# Mutating a nanobody against a DUF3077 protein

The target is a DUF3077 domain-containing protein from Pseudomonadaceae.

Target sequence: MTGLDSDCKEALRYAIRNCPARTTGQLAAIDYAERAIRHGLNALSPLEQKTLALELGFWLTHYQRIQECSAPGPADVETAQTPALSPTSKID

Starting nanobody, numbered sequentially rather than by an antibody scheme: DVQLVESGGGLVHPGGSLRLSCAASGRIDDIYLMGWFRQAPGKDREFVAAITFSSGRIYYADSVQGRFTISRDNDKNSVYLQMNSLKPEDTAVYYCAAHQRPYRYGDYDGKYYWGRGTQVTVSS

In silico complex, binder last:
Amino acid sequence: MTGLDSDCKEALRYAIRNCPARTTGQLAAIDYAERAIRHGLNALSPLEQKTLALELGFWLTHYQRIQECSAPGPADVETAQTPALSPTSKID
Amino acid sequence: DVQLVESGGGLVHPGGSLRLSCAASGRIDDIYLMGWFRQAPGKDREFVAAITFSSGRIYYADSVQGRFTISRDNDKNSVYLQMNSLKPEDTAVYYCAAHQRPYRYGDYDGKYYWGRGTQVTVSS
């Protein structure tokens, strides 16, 4: 039941929503993120944590930049990818 | 060195049903999930459904939610896709896919395996 703080959970949820799930590696990482949200990062093995970072890292970094860009400043061309159209969605 | 063999495709009228099967063989230790992707002519391959082997967690694409059901046979390392209420938009080659957990450092992405595909055609 010990979980991540709410900012970390929202970053993971952002990545789940926006990852296009085009490969089985992305699907596995989405499932790792769901497990981390429910049970904390300690529910993942070190290799599972690395896979999560590699497959979802783009969206996790993009989430952080969105949070930082709430202040006035020049626009960044951070995202080159179109939004995901068919993310995985079924959770118990 | 995991091999995936799909079966069960065919031609069916709109509203009909088909059941796809995928059998995994070879070095099947540490398969984390199996699932289905599909590719229509001239389009990108898209996710359809997946099931994890550890927890049985199931994922569906929005376009098939409520019409397709993925299931798993623990005794045979096989997965099935029951496709009901088929529409012409479901016409595609359906590929079985598997993700195997990485075994060692430097292979942290795991391994990805694809079957050869089975054709599903939904037409009047």
């Amino acid at each position: 039941m010990t979980g991540l703080d709410s900012d970390c959970k929202e970053a993971l949820r952002y990545a789940i929503r926006n990852c296009p799930a085009r490969t089985t590696g992305q699907l596995a990482a989405i499932d790792y993120a769901e497990r981390a949200i429910r049970h904390g990062l300690n529910a993942l093995s070190p290799l599972e944590q690395k896979t999560l970072a590699l497959e979802l890292g783009f969206w996790l970094t993009h989430y952080q930049r969105i949070q930082e860009c709430s202040a006035p400043g020049p626009a960044d061309v951070e995202t080159a990818q179109t939004p995901a159209l068919s993310p995985t969605s079924k959770i118990d | 060195d995991v091999q995936l063999v799909e079966s069960g495709g065919g031609l069916v009228h709109p509203g009909g049903s088909l059941r796809l099967s995928c059998a995994a063989s070879g070095r099947i230790d540490d398969i984390y999930l199996m699932g289905w992707f599909r590719q229509a002519p001239g389009k990108d391959r898209e996710f359809v459904a997946a099931i994890t082997f550890s927890s049985g967690r199931i994922y569906y694409a929005d376009s098939v939610q409520g019409r397709f059901t993925i299931s798993r046979d623990n005794d045979k390392n096989s997965v099935y896709l029951q496709m009901n209420s088929l529409k012409p938009e479901d016409t595609a080659v359906y590929y079985c896919a598997a993700h195997q957990r990485p075994y060692r450092y430097g292979d942290y992405d795991g391994k990805y395996y694809w079957g050869r595909g089975t054709q599903v055609t939904v037409s009047s």

All structures and binding changes here come from a computer model's assessment of each mutant's interface, not from measurements.

## The CDR loops on the target's helices

Problem. The starting nanobody is the first working design. Its L33, in CDR1, rests against target T24, L27 and A28, while its Y59, in CDR2, touches target I30 and hydrogen-bonds to D31. What do L33->A and Y59->H do together?

Solution. Predicted affinity decreases sharply, and the model cannot place the mutant reliably. Both side chains shrink, which probably loosens the fit, but their separate effects are unknown.

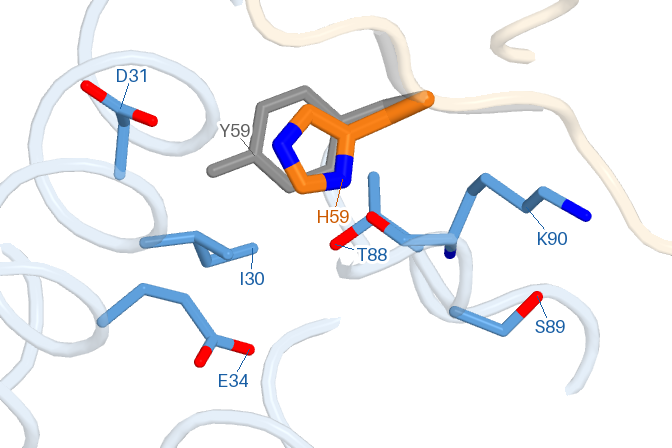
Y59->H near target I30, D31 and E34, with the old side chain in gray, the new one in orange and target residues in blue. These views use one predicted model apiece and draw its polar contacts as dashes; the discussion ignores those that don't recur across predictions.

Problem. In CDR3, R101 forms a salt bridge with target E48. How does the charge reversal R101->E fare?

Solution. Predicted binding is weaker, with no dependable bound structure. The mutation likely turns attraction to E48 into repulsion between carboxylates.

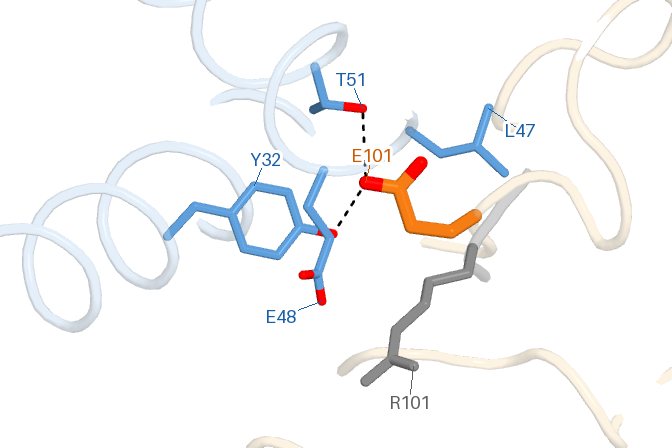
R101->E with target Y32, L47, E48 and T51.

Problem. Also in CDR3, H99 hydrogen-bonds to target T24 and touches A28, while the binder's Y112 lies against target T24 and G25 and hydrogen-bonds to E55. What follows from H99->T with Y112->V?

Solution. This mutant is expected to be a much weaker binder, and its placement is uncertain. The short, branched replacements may fail to reach the surface around T24, though neither can be blamed individually.

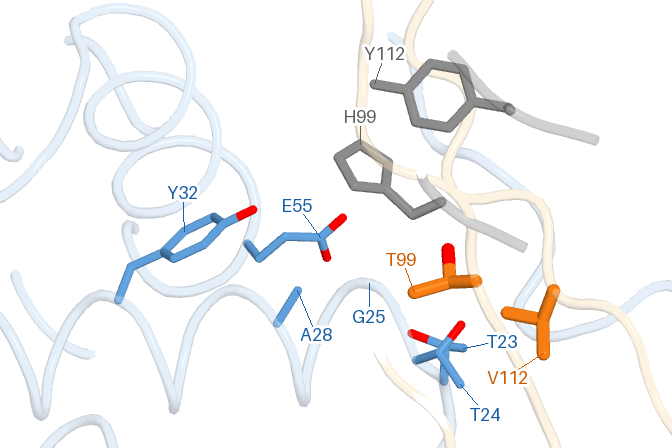
H99->T and Y112->V with target residues including T24, G25, A28 and E55.

Problem. T52, in CDR2, sits against target D31. What happens with T52->I, which keeps a branched side chain but removes its hydroxyl?

Solution. Predicted affinity increases, and I52 enters the working design. Isoleucine touches the same D31, so the contacts alone do not explain the gain. A larger nonpolar side chain may fill the space more snugly.

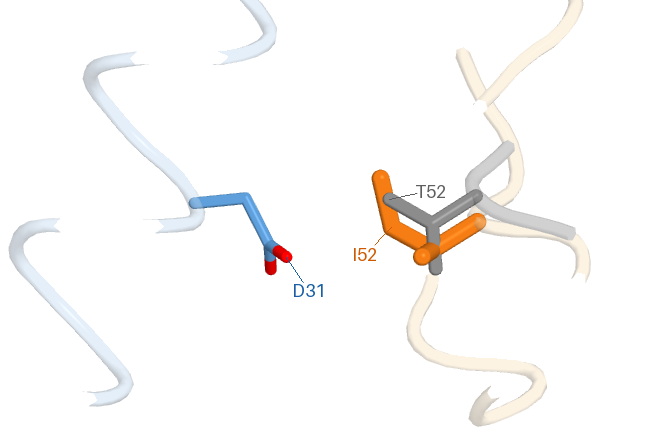
T52->I beside target D31.

Problem. The binder's L33 now contacts target L27 and A28. What is the effect of L33->R?

Solution. The mutation is predicted to impair binding severely, and no credible complex emerges. A long, charged side chain is probably costly to bury against leucine and alanine. L33 stays.

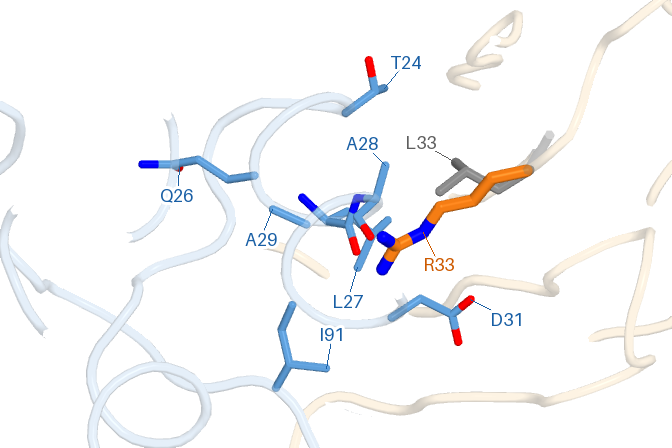
L33->R with target residues including T24, L27, A28 and D31.

Problem. Y108, in CDR3, touches target L54 in the starting complex but has no consistent partner in the working design. What does Y108->H do?

Solution. Predicted binding is essentially unchanged, and Y108 is retained. Histidine finds no lasting contact either, which suggests that this ring contributes little.

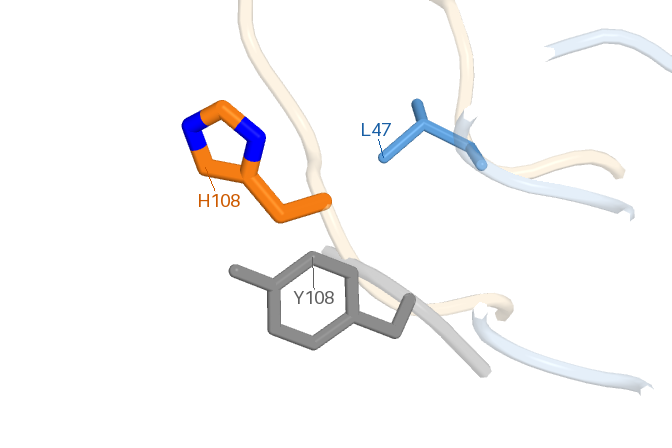
Y108->H near target L47.

## CDR2 beside target D31

Problem. The binder's I52 leans on target D31. How does I52->N, similar in size but polar, compare?

Solution. Predicted affinity drops steeply, so I52 remains. Asparagine could in principle hydrogen-bond to aspartate, but the model settles on no reliable arrangement. With isoleucine ahead of both threonine and asparagine, the position seems to favor nonpolar bulk despite its charged neighbor.

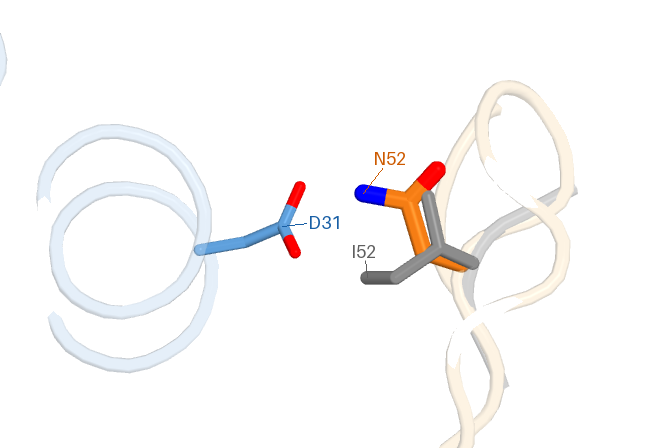
I52->N beside target D31.

Problem. The binder's Y59 hydrogen-bonds to target D31 and now lies against D31 and E34. What comes of Y59->N?

Solution. A far weaker binder is expected, with no trustworthy placement. Asparagine can donate hydrogen bonds, but it probably lacks both the reach of the tyrosine hydroxyl and the broad surface of the ring.

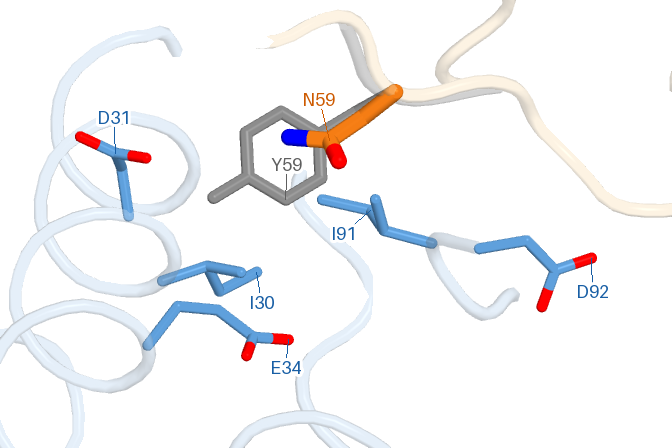
Y59->N with target residues including I30, D31 and E34.

## CDR1 and CDR3 across the helical surface

Problem. The binder's L33 meets target L27 and A28, and R104 in CDR3 only grazes target L47. What is the result of L33->F with R104->L?

Solution. The pair is predicted to impair binding greatly, leaving the bound geometry unresolved. Phenylalanine is nonpolar like leucine but may be too bulky here. A contribution from R104->L cannot be excluded.

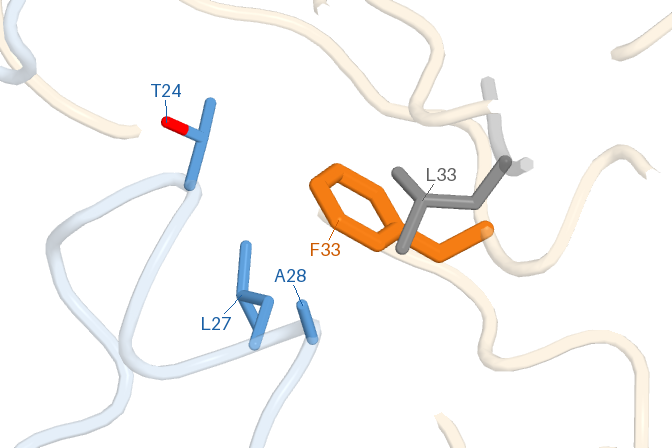
L33->F with target T24, L27 and A28.

Problem. In the working design, the binder's R101 no longer holds a steady contact with the target, and G110, also in CDR3, has none. How do R101->Q and G110->E fare together?

Solution. Predicted binding is stronger, and both mutations are carried forward. Q101 hydrogen-bonds to target Y32 and E48, while E110 has no regular partner. Elsewhere, the binder's Y32 loses contact with target A28.

A neutral amide can donate a hydrogen bond to E48, whereas the glutamate tried earlier would be expected to repel it. That makes Q101 a plausible contributor, but no mutant separates its effect from that of E110.

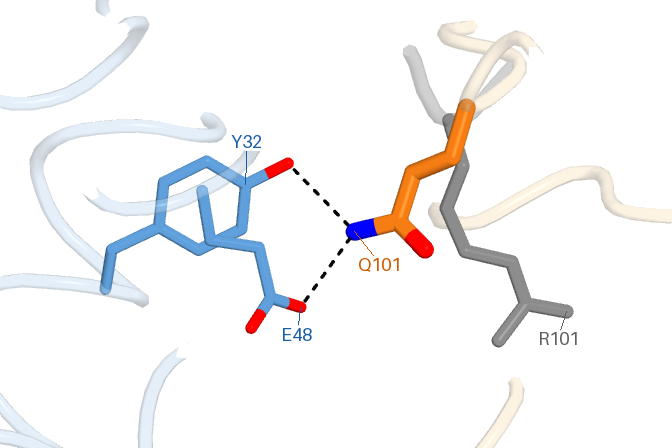
R101->Q with target Y32 and E48.

Problem. The binder's L33 still rests on target L27 and A28, and its Y108 now touches target L47. What do L33->T and Y108->I do?

Solution. Predicted affinity decreases greatly, and the mutant has no well-defined position on the target. Threonine is smaller and more polar than leucine and may cover the nonpolar patch poorly, although the change at 108 could also matter.

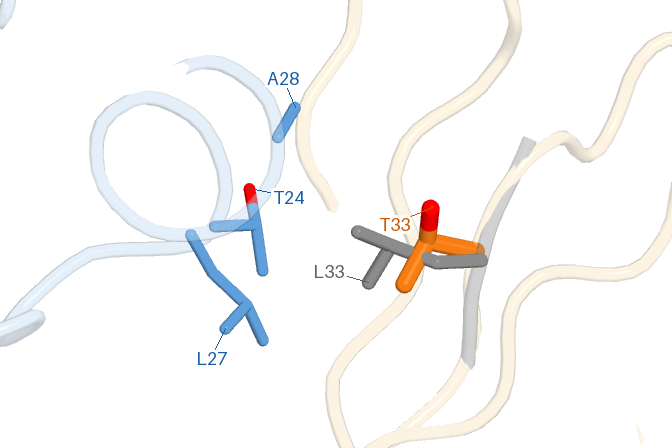
L33->T with target T24, L27 and A28.

## The aromatic residues around target D31

Problem. The binder's Y32, in CDR1, hydrogen-bonds to target D31 and R35 and touches the target's own Y32. Its neighbor L33 covers target L27 and A28. What happens with Y32->R and L33->V?

Solution. Predicted binding is much weaker, and the nanobody shifts on the target. R32 makes a salt bridge with target D31 but lies close to the positive R35, while V33 only brushes target L27 and D31.

The binder's S54 and S55 gain hydrogen bonds to target E34, and framework F47 meets target R22. However, framework F37 and D44 lose their contact and salt bridge with R22, and the binder's Y59 loses its hydrogen bond to D31. The new interactions apparently cannot offset the repulsion and lost contacts, for which either mutation may bear some blame.

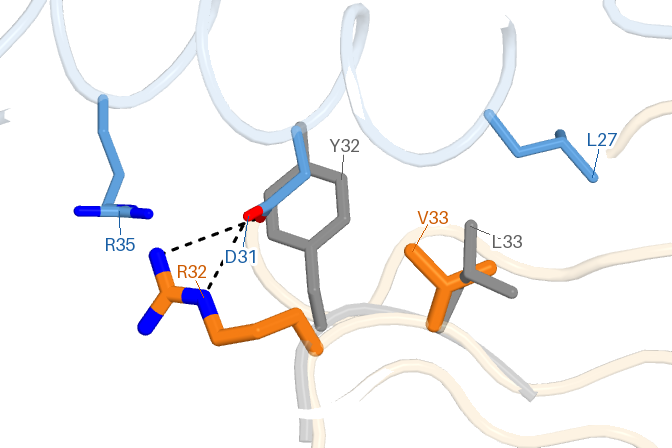
Y32->R and L33->V with target L27, D31 and R35.

Problem. In the working design, Y59 hydrogen-bonds to target D31 and contacts E34. How does the larger ring of Y59->W fare?

Solution. The mutant is expected to bind far more weakly. W59 lies against target L27 and D31 without the hydrogen bond. The binder's Y32 and L33 regain contact with target A28 and T24, respectively, but its H99 loses a hydrogen bond to T24. Together with the asparagine result, this suggests that position 59 needs tyrosine's particular reach and hydroxyl.

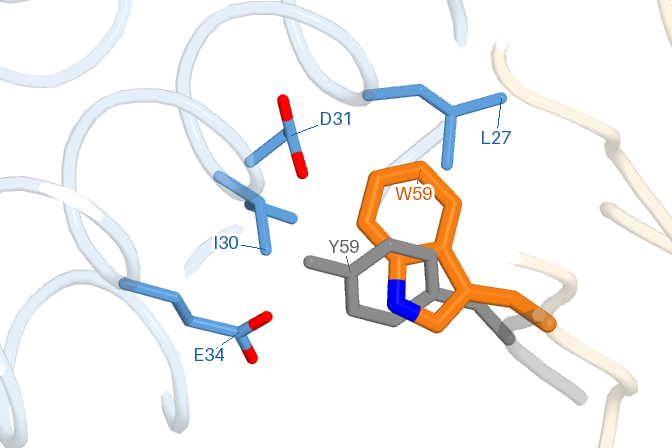
Y59->W with target L27, I30, D31 and E34.

Problem. The binder's Y32 links target D31 and R35 through hydrogen bonds. What is the effect of Y32->D?

Solution. There is a large decrease in predicted affinity, and the model offers no firm structure for the complex. Aspartate might attract R35, but it probably repels D31 and gives up the ring's packing. Neutral tyrosine can engage both charges without opposing either, and it stays.

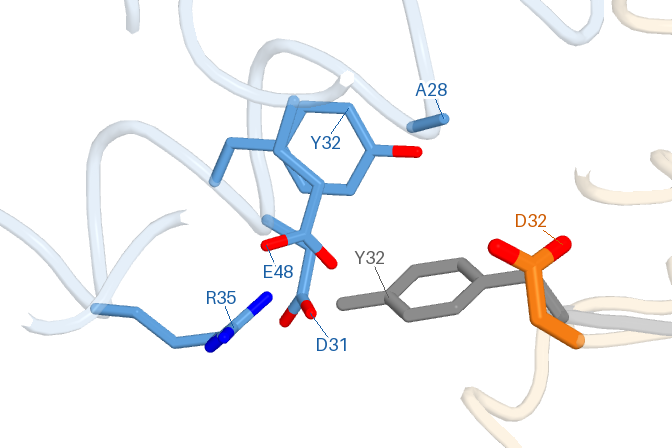
Binder Y32->D with target residues including D31, Y32 and R35.

## Along the CDR3 loop

Problem. The binder's Y105 has no persistent contact with the target. What does Y105->H do?

Solution. Predicted affinity holds about level, and the working design keeps Y105. Histidine also lacks a steady partner, consistent with a position outside the interface.

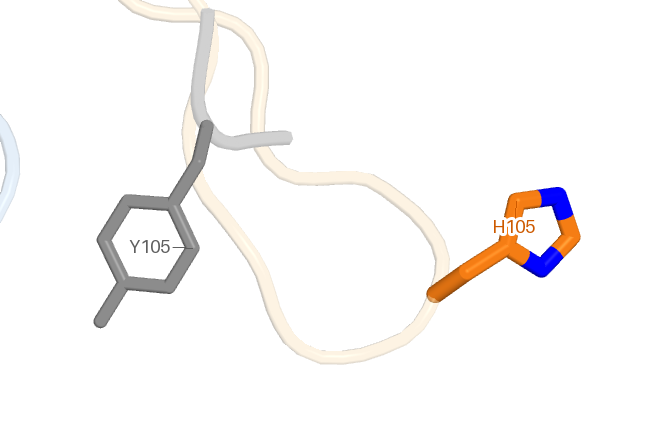
Y105->H, with no target residue close enough to be drawn.

Problem. The binder's Y112 now simply rests against target T24. What follows from Y112->E?

Solution. The mutation is predicted to improve binding and joins the working design. E112 stays against T24 and hydrogen-bonds to both its side chain and its backbone. T24 lies at the start of a helix, where exposed backbone NH groups often welcome a carboxylate, and this may explain the gain. The valine tried earlier alongside H99->T could not form such side-chain bonds.

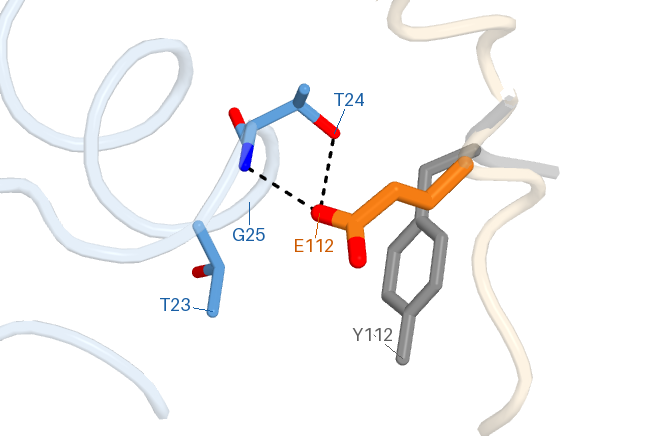
Y112->E with target T23, T24 and G25.

## The whole interface

The best design carries T52->I, R101->Q, G110->E and Y112->E, and is expected to be a much stronger binder than the starting nanobody. Its interface is modelled with confidence, and its E110 now touches and hydrogen-bonds to target T51.

Final sequence: DVQLVESGGGLVHPGGSLRLSCAASGRIDDIYLMGWFRQAPGKDREFVAAIIFSSGRIYYADSVQGRFTISRDNDKNSVYLQMNSLKPEDTAVYYCAAHQQPYRYGDYDEKEYWGRGTQVTVSS

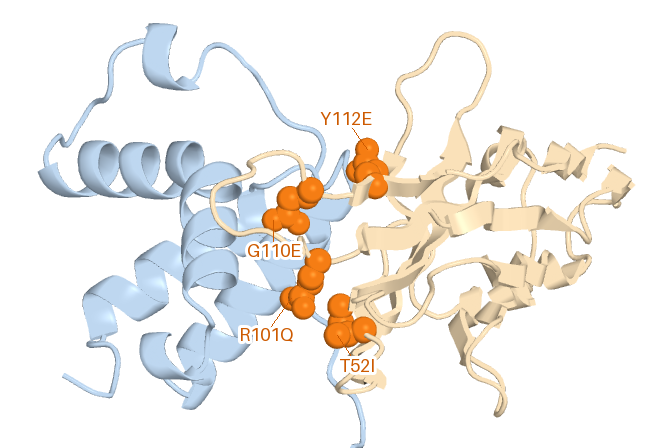
The final complex, with the target in pale blue, the binder in pale orange and side chains that differ from the start as orange spheres.

The predictions favor a binder that covers target L27 and A28 with closely fitting nonpolar side chains. Leucine suits position 33, while framework F37 and F47 also meet L27, and framework D44 pairs with nearby target R22. Around target D31, they favor tyrosines at binder positions 32 and 59 and nonpolar isoleucine at 52. The binder's R57 adds a salt bridge to D31, though it and the framework residues are untested by mutation.

In CDR3, the predictions favor well-placed hydrogen-bonding groups: H99 and E112 at target T24, and the jointly introduced Q101 and E110, the former at target Y32 and E48 and the latter at T51. Histidine at 105 or 108 makes little predicted difference.

The modelled results argue against arginine at 33, acidic residues at 32 or 101, asparagine at 52, and either shortening or enlarging Y59. Every mutant that replaces L33 is predicted to bind far more weakly, although only arginine is tested alone. Charges are best placed with all their neighbors in view, since a side chain that pairs with target D31 can also face the opposite charge of R35.